Interviewer: What is the target, and where does the binder sit?

Designer: It is a dinitrogenase iron-molybdenum cofactor biosynthesis domain-containing protein from Christensenella, or possibly one domain of it. A 63-residue minibinder lies against its histidine- and glycine-rich loops and the neighboring helices. All structures and outcomes here are computed predictions about the interface, not measurements.

Interviewer: The target sequence is: MKIAVASEEKNVSGHFGHCSNFNIFTTEGKSITSSENVVSPGHDHNLIEFLADRGVNVIISGGMGAGAREKFDAKGIEIVTGAQGVAKDAAQAFLDGSLVSDDSVCCRHEHAHECHEK

The starting binder is: SVSEQDVKDYLKSIPGITEEEVEFVTEYDVNIDGWQNKGLSDEEIYRKAYDIIIDVVRERLNQ

Modelled complex:
Amino acid sequence: MKIAVASEEKNVSGHFGHCSNFNIFTTEGKSITSSENVVSPGHDHNLIEFLADRGVNVIISGGMGAGAREKFDAKGIEIVTGAQGVAKDAAQAFLDGSLVSDDSVCCRHEHAHECHEK
Amino acid sequence: SVSEQDVKDYLKSIPGITEEEVEFVTEYDVNIDGWQNKGLSDEEIYRKAYDIIIDVVRERLNQ
């Protein structure tokens, strides 16, 4: 499967649309077998179609707008938001099941209770 | 309460921002419901949207 991470160089971008590049990881089971860095085509391009045409199955970012979410959902692409840090580490955390999307209720606590897979 | 259209209208009112930039940011990076669920007030939502689009504009002008 393929996991795309909206990025600034090698780090997760806080924004899906406004990011410099995508780090796209090819995976088999829980292992990343290869990676590719692709410069974002920019704001004049349909980013959802761009990633879908590359065979992306999962998109990871720090945040994502409602319009993009609807379009990814329509394509059957899984969305994970609230990620930060190194892009490859975020993709690995997703594969390991330790990355929790920040649209879950438990990620809204002031104490930032660690939201683990329950 | 603030709607996506309210935020879009606000961003369009800012001088020096293109309509294309407004459409891009509102489509891909503005998440009113998500921000409200995280406890952001209406003013915090406008500020967040403003901060995002200003970064987009600054990259255009400074690159």
């Amino acid at each position: 499967m393929k996991i795309a991470v909206a990025s600034e160089e090698k780090n997760v971008s806080g924004h899906f649309g406004h990011c410099s590049n995508f780090n796209i990881f090819t995976t088999e089971g829980k292992s990343i077998t290869s990676s590719e860095n692709v410069v974002s085509p920019g704001h004049d391009h349909n980013l959802i179609e761009f990633l879908a045409d590359r065979g992306v199955n999962v998109i990871i970012s720090g945040g994502m707008g409602a319009g993009a979410r609807e379009k990814f959902d329509a394509k059957g692409i899984e969305i994970v938001t609230g990620a930060q840090g190194v892009a490859k580490d975020a993709a690995q955390a997703f594969l390991d099941g330790s990355l929790v999307s920040d649209d879950s209720v438990c990620c809204r606590h002031e104490h930032a209770h660690e939201c683990h897979e329950k | 309460s603030v709607s996506e259209q309210d935020v879009k209208d606000y961003l369009k009112s800012i001088p020096g921002i293109t309509e294309e930039e407004v459409e891009f940011v509102t489509e891909y990076d503005v998440n009113i419901d998500g921000w409200q669920n995280k406890g952001l007030s209406d003013e915090e939502i406008y500020r967040k949207a403003y901060d995002i689009i200003i970064d987009v504009v600054r990259e255009r002008l400074n690159q």

How do they meet?

Designer: On the binder's second helix, Phe24 and Tyr28 rest against target Gly17 and Leu47, Glu27 forms a salt bridge with target Lys71, and Asp29 hydrogen-bonds to the target backbone from Phe16 to His18. Binder Lys38 pairs with target Asp102, and the fourth helix lies along target His15 and His18. Each mutant is compared with its parent, the best binder so far.

Interviewer: Does Phe24→Lys improve affinity?

Designer: Yes, predicted affinity improves greatly, and this becomes the parent. Phenylalanine touches target Gly17, His43 and Leu47, while lysine keeps only His43. However, binder Tyr28 gains contact with target His43 and a hydrogen bond to the His45 backbone. Removing the ring may let Tyr28 settle in, and a positive charge may suit nearby target Asp44.

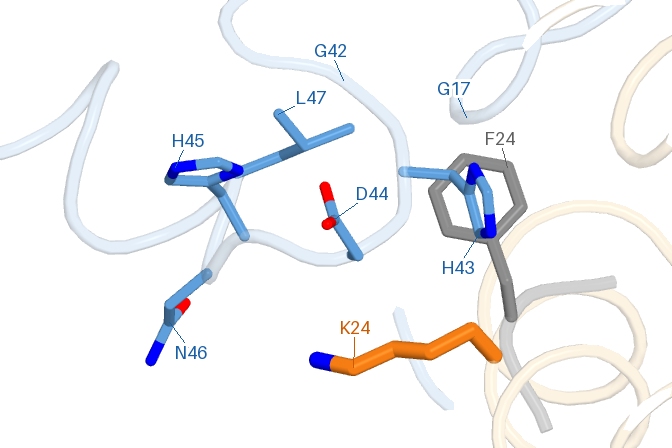
Phe24→Lys, with the old side chain gray, the new one orange, and target residues including Gly17, His43, Asp44 and Leu47 blue. Each close-up shows one of several predicted models, with close polar atoms joined by dashes; the text follows the consensus of the predictions, so the two can differ.

Interviewer: Is binding impaired by Asp55→Lys/Val56→Tyr?

Designer: Not at all; modelled binding is greatly enhanced, and both substitutions carry forward. Both positions keep touching target His18, while Lys55 adds target His15, and Tyr56 adds target Gly17 alongside His43. Binder Asp29 gains target His15 but loses its Gly17 packing and His18 hydrogen bond. The larger side chains may cover the histidines better, though this pair cannot separate their contributions.

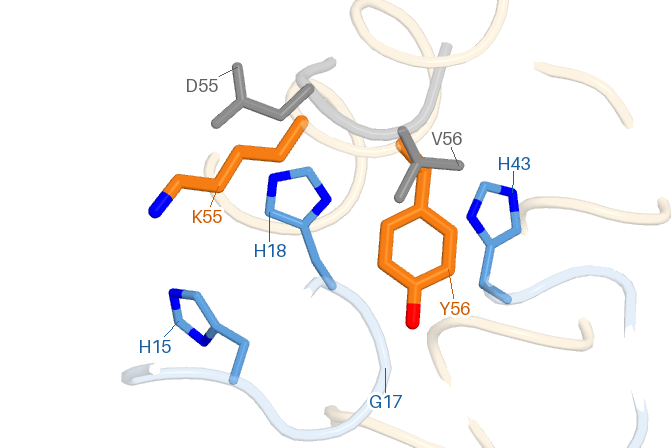
Asp55→Lys/Val56→Tyr with target His15, Gly17, His18 and His43.

Interviewer: Would Lys38→Gln/Tyr56→Val outcompete the parent?

Designer: No, it is predicted to lose by a wide margin. Neutral glutamine gives up the salt bridge to target Asp102, and valine no longer reaches target Gly17. Either loss could matter.

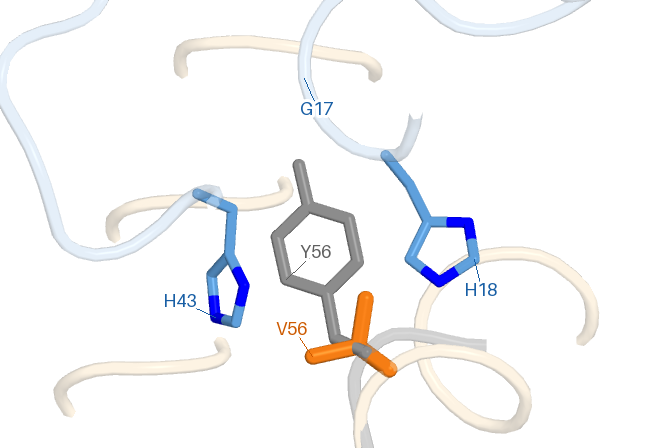
Tyr56→Val with target Gly17, His18 and His43.

Interviewer: In what direction, if any, would Tyr28→Trp/Asn31→Asp move binding?

Designer: Sharply downward in the prediction, with no reliable placement for the mutant. Binder Tyr28 nestles among target Phe16, Gly17, His43, Leu47 and Ile48 and hydrogen-bonds to the His45 and Leu47 backbone, whereas binder Asn31 only grazes the target. Tryptophan, bulkier and lacking the hydroxyl, is the likelier culprit, but that is an inference.

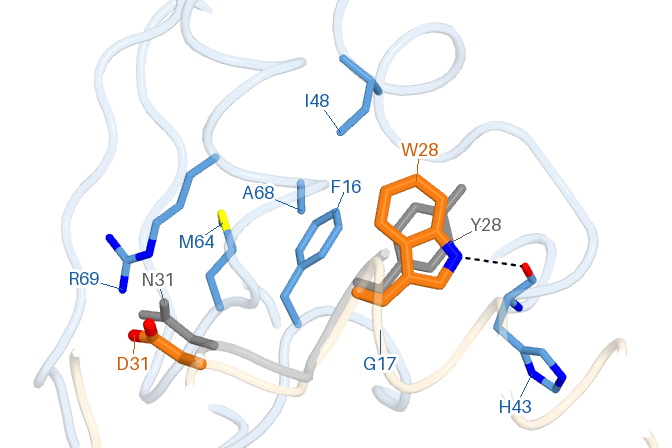
Tyr28→Trp/Asn31→Asp with target residues including Phe16, His43, Ile48 and Arg69.

Interviewer: What is the net effect of Tyr56→Val alone?

Designer: A large net loss in predicted binding. Valine still touches target His18 and His43 but misses Gly17, and binder Asp29 and Lys55 both let go of target His15. This isolates the tyrosine's value: its ring probably fills space that valine cannot.

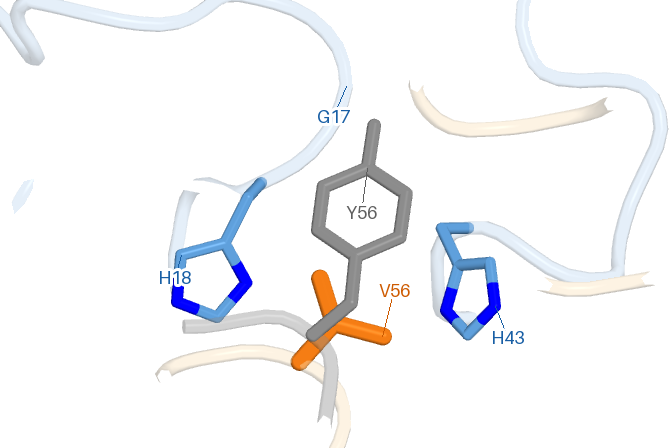
Tyr56→Val beside target Gly17, His18 and His43.

Interviewer: Does Glu20→Asn/Lys55→Leu improve affinity?

Designer: Yes, predicted affinity improves, and this is the new parent. Glu20 brings a negative charge near target Asp44, whereas neutral asparagine hydrogen-bonds to it. Leu55 keeps target His18 but drops His15. Relief of charge repulsion is a plausible reason, though the leucine may contribute.

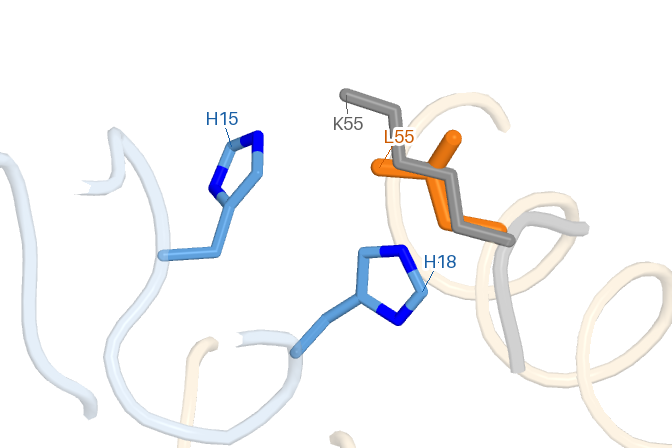
Lys55→Leu with target His15 and His18.

Interviewer: Is binding impaired by Asn31→Val/Lys38→His?

Designer: Yes, predicted binding is severely impaired, and the binder's position becomes uncertain. Histidine, shorter and mostly neutral, is unlikely to preserve the salt bridge to target Asp102. Branched valine might also strain the binder loop that holds Asn31.

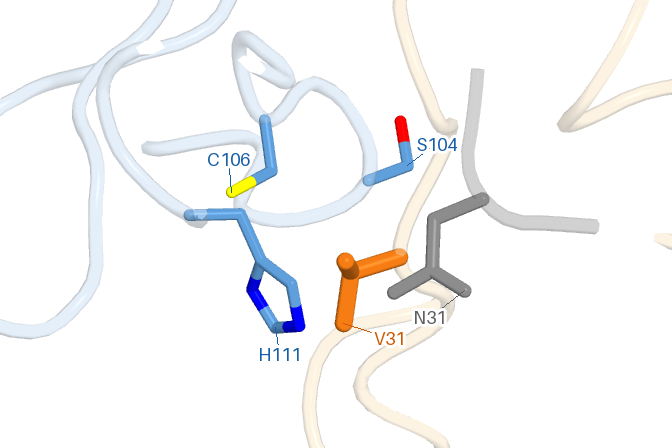
Asn31→Val, with the parent overlaid on the mutant's pose, and target Ser104, Cys106 and His111.

Interviewer: Would Asp29→Arg outcompete the parent?

Designer: No, it is expected to lose badly, and no dependable complex emerges. The parent's Asp29 hydrogen-bonds to the backbone of target Phe16 and Gly17. A short carboxylate suits backbone NH groups, and a long, positive arginine presumably cannot replace it.

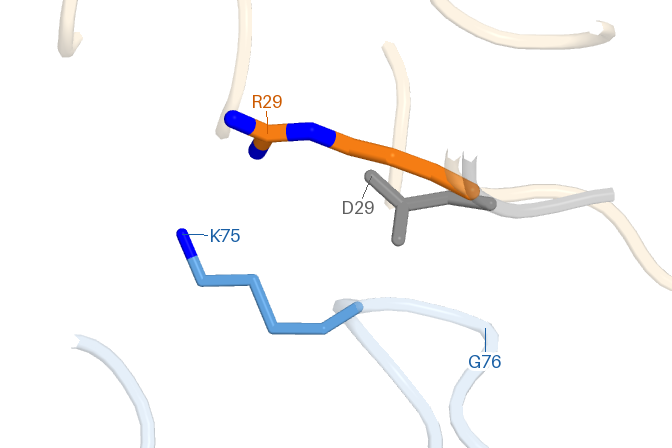
Asp29→Arg, with the parent overlaid on the mutant's pose, and target Lys75 and Gly76.

Interviewer: Which way, if any, would Asn31→Glu/Tyr56→Leu move binding?

Designer: Far downward, as modelled. Glu31 gains contact with target Gly63 and Met64, including a hydrogen bond to the Met64 backbone, but Leu56 misses target Gly17. Hydrogen bonds from binder Asn20 to target Asp44 and from binder Val30 to target Ala66 also disappear. The new contacts apparently fail to repay those losses.

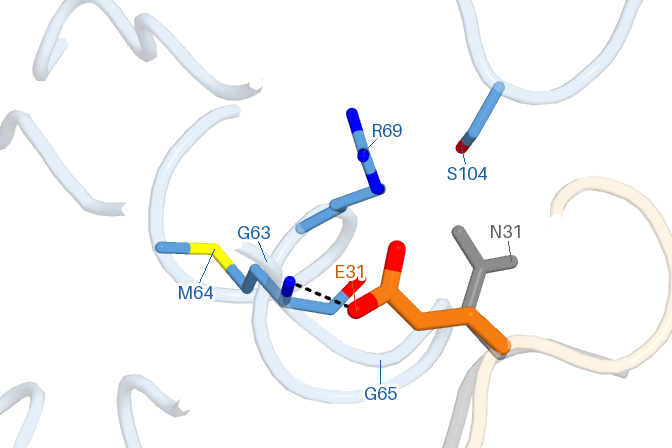
Asn31→Glu, with the parent overlaid on the mutant's pose, and target residues including Gly63, Met64 and Arg69.

Interviewer: With Asn20 and Leu55 now in the parent, what is the net effect of Tyr56→Val?

Designer: A large net loss in computed binding again. Contact with target Gly17 goes, as do binder Asn20's bond to target Asp44 and binder Asp29's contact with target His15. Asp29 regains a bond to the target His18 backbone, which seems poor compensation.

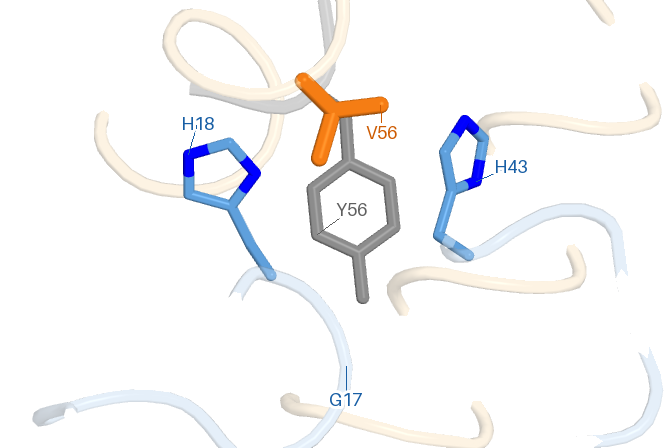
Tyr56→Val near target Gly17, His18 and His43.

Interviewer: Does Lys24→His/Glu27→Ala improve affinity?

Designer: No, predicted affinity drops steeply. His24 adds hydrogen bonds to the backbone of target Gly17 and His43 but leaves Asp44. Ala27 loses the salt bridge to target Lys71 and its contacts with Gly67. Giving up both charged side chains may cost more than the new bonds return.

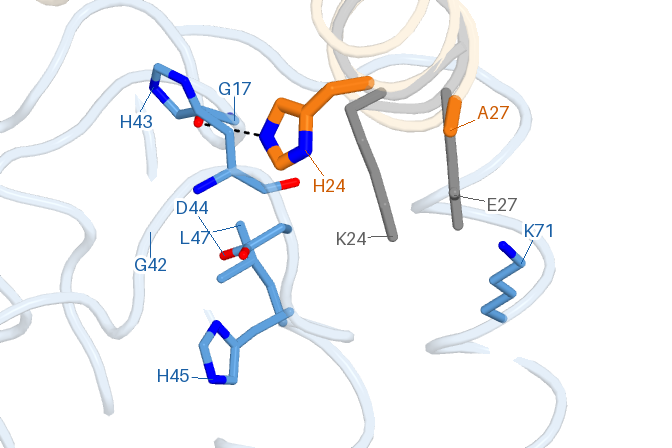
Lys24→His/Glu27→Ala with target residues including Gly17, His43, Asp44 and Lys71.

Interviewer: Is binding impaired by Glu21→Asp/Leu55→Glu?

Designer: Yes, modelled binding is heavily impaired. Position 21 still only brushes target His43, position 55 still rests on target His18, and hydrogen bonds are even gained elsewhere. The contacts do not explain this result.

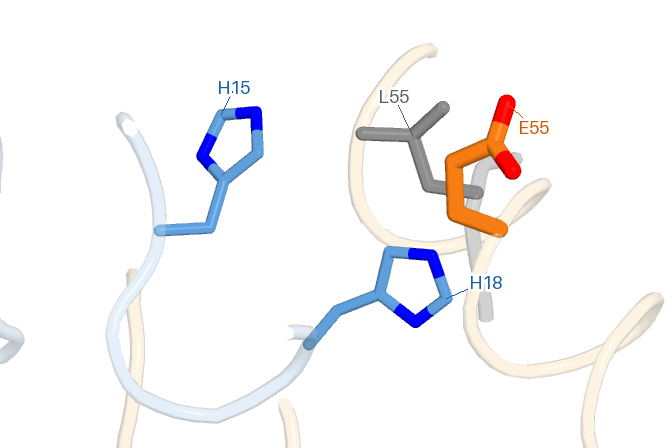
Leu55→Glu with target His15 and His18.

Interviewer: Would Val30→Leu/Asn37→Glu outcompete the parent?

Designer: Plausibly not; they look evenly matched in the prediction, so the parent stays. Binder loop position 30 bonds to target Ala66 backbone to backbone, which leucine does too. Position 37, on the third helix, has no consistent target contact either way.

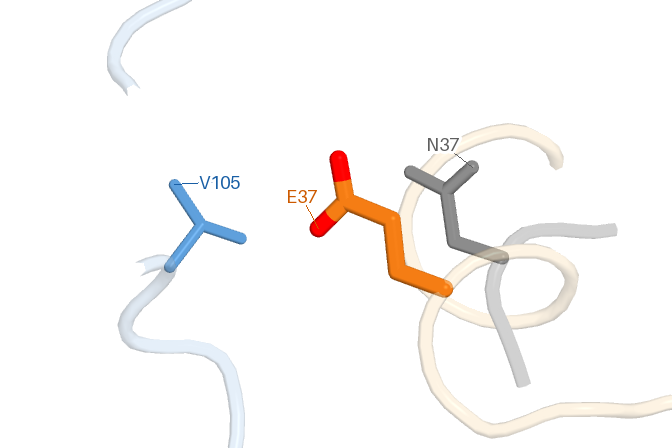
Asn37→Glu with target Val105.

Interviewer: In what direction, if any, would Glu27→Gln/Asp29→Leu move binding?

Designer: Steeply downward, by prediction, with no trustworthy bound arrangement. Glutamine lacks the charge that pairs with target Lys71, and leucine's side chain cannot hydrogen-bond to the target backbone at Phe16 and Gly17. Two anchors probably weaken together.

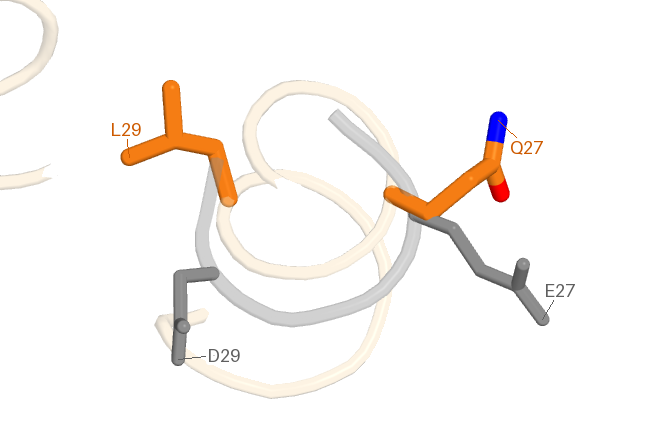
Glu27→Gln/Asp29→Leu, with the parent overlaid on the mutant's pose and no target residue near enough to draw.

Interviewer: What is the net effect of Asn31→Glu/Tyr56→Val?

Designer: A large net loss in expected binding. The binder shifts, with Glu31 meeting target Gly63 and Met64 while Val56 retains only target His43. Hydrogen bonds to target Asp44 and Ala66 vanish. Valine alone is already costly, so glutamate's share is unclear.

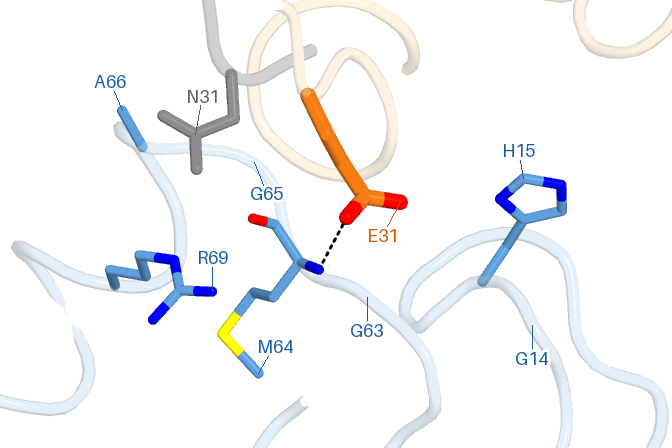
Asn31→Glu with target residues including Gly63, Met64, Ala66 and Arg69.

Interviewer: Does Asn20→Glu/Tyr56→Val improve affinity?

Designer: No, computed affinity falls a long way. Restoring these starting residues removes the hydrogen bond to target Asp44 and the ring's contact with target Gly17. Renewed repulsion from Asp44 may add to the cost of valine.

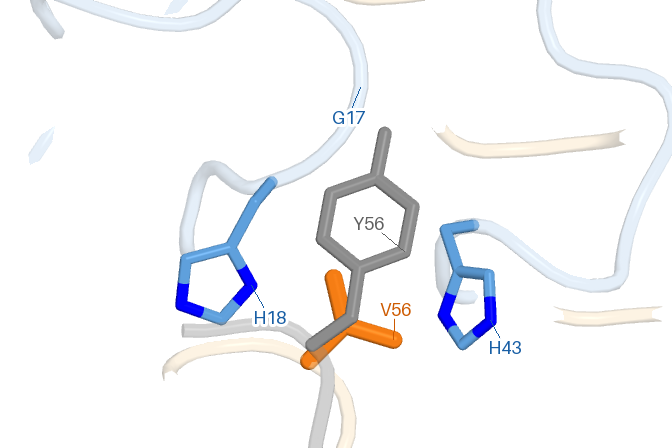
Tyr56→Val alongside target Gly17, His18 and His43.

Interviewer: Is binding impaired by Tyr56→Gln?

Designer: Yes, predicted binding is badly impaired, and the mutant cannot be placed with confidence. Glutamine offers length and hydrogen bonding but lacks the flat ring that tyrosine brings to target Gly17, His18 and His43. Together with valine and leucine, it suggests that neither polarity nor hydrophobicity alone is enough here.

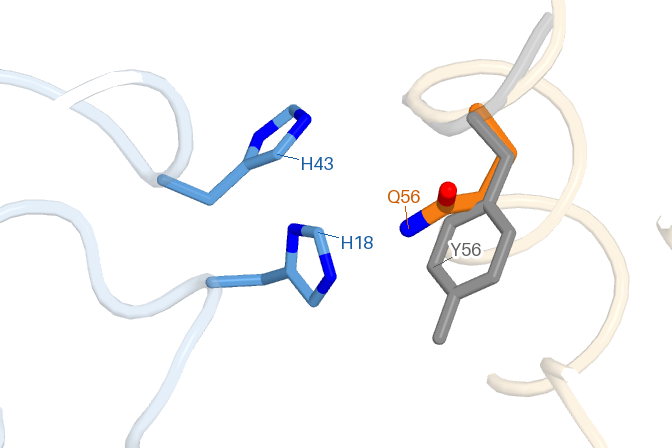
Tyr56→Gln, with the parent overlaid on the mutant's pose, and target His18 and His43.

Interviewer: Which design comes out best overall?

Designer: The one carrying Glu20→Asn/Phe24→Lys/Asp55→Leu/Val56→Tyr. It is predicted to bind far better than the start, with a confidently modelled interface.

Its sequence is: SVSEQDVKDYLKSIPGITENEVEKVTEYDVNIDGWQNKGLSDEEIYRKAYDIIILYVRERLNQ

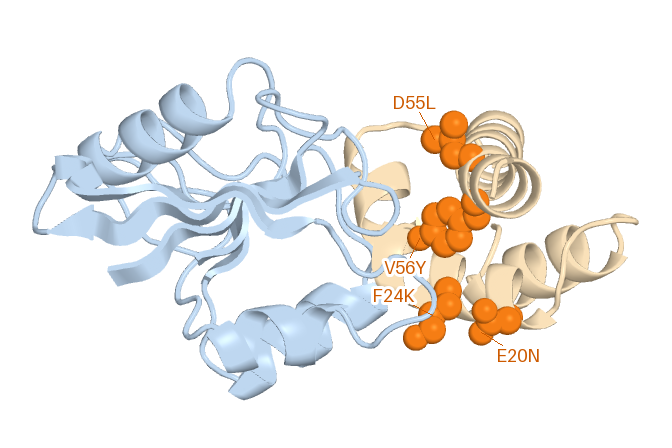
The final complex, with the target pale blue, the binder pale orange, and side chains that differ from the start as orange spheres.

Interviewer: What does this target want from a binder?

Designer: The predictions favor side chains that fit against its exposed loop backbone and histidines. Single substitutions give the clearest evidence: tyrosine at binder position 56 to span target Gly17, His18 and His43, aspartate at 29 to bond with the target backbone, and lysine rather than phenylalanine at 24, beside target His43 and Asp44.

Paired substitutions suggest, less firmly, keeping binder Tyr28 for its packing and hydrogen bonds, and binder Glu27 and Lys38 opposite target Lys71 and Asp102. They also favor neutral asparagine at 20 together with leucine at 55. Binder positions 30 and 37 appear more tolerant.

The predictions argue against losing the ring at 56, reversing the charge at 29, and probably against enlarging 28, removing the salt bridges or placing acids at 20 and 55. Extra hydrogen bonds are no guarantee of better predicted binding, especially when these anchors are given up.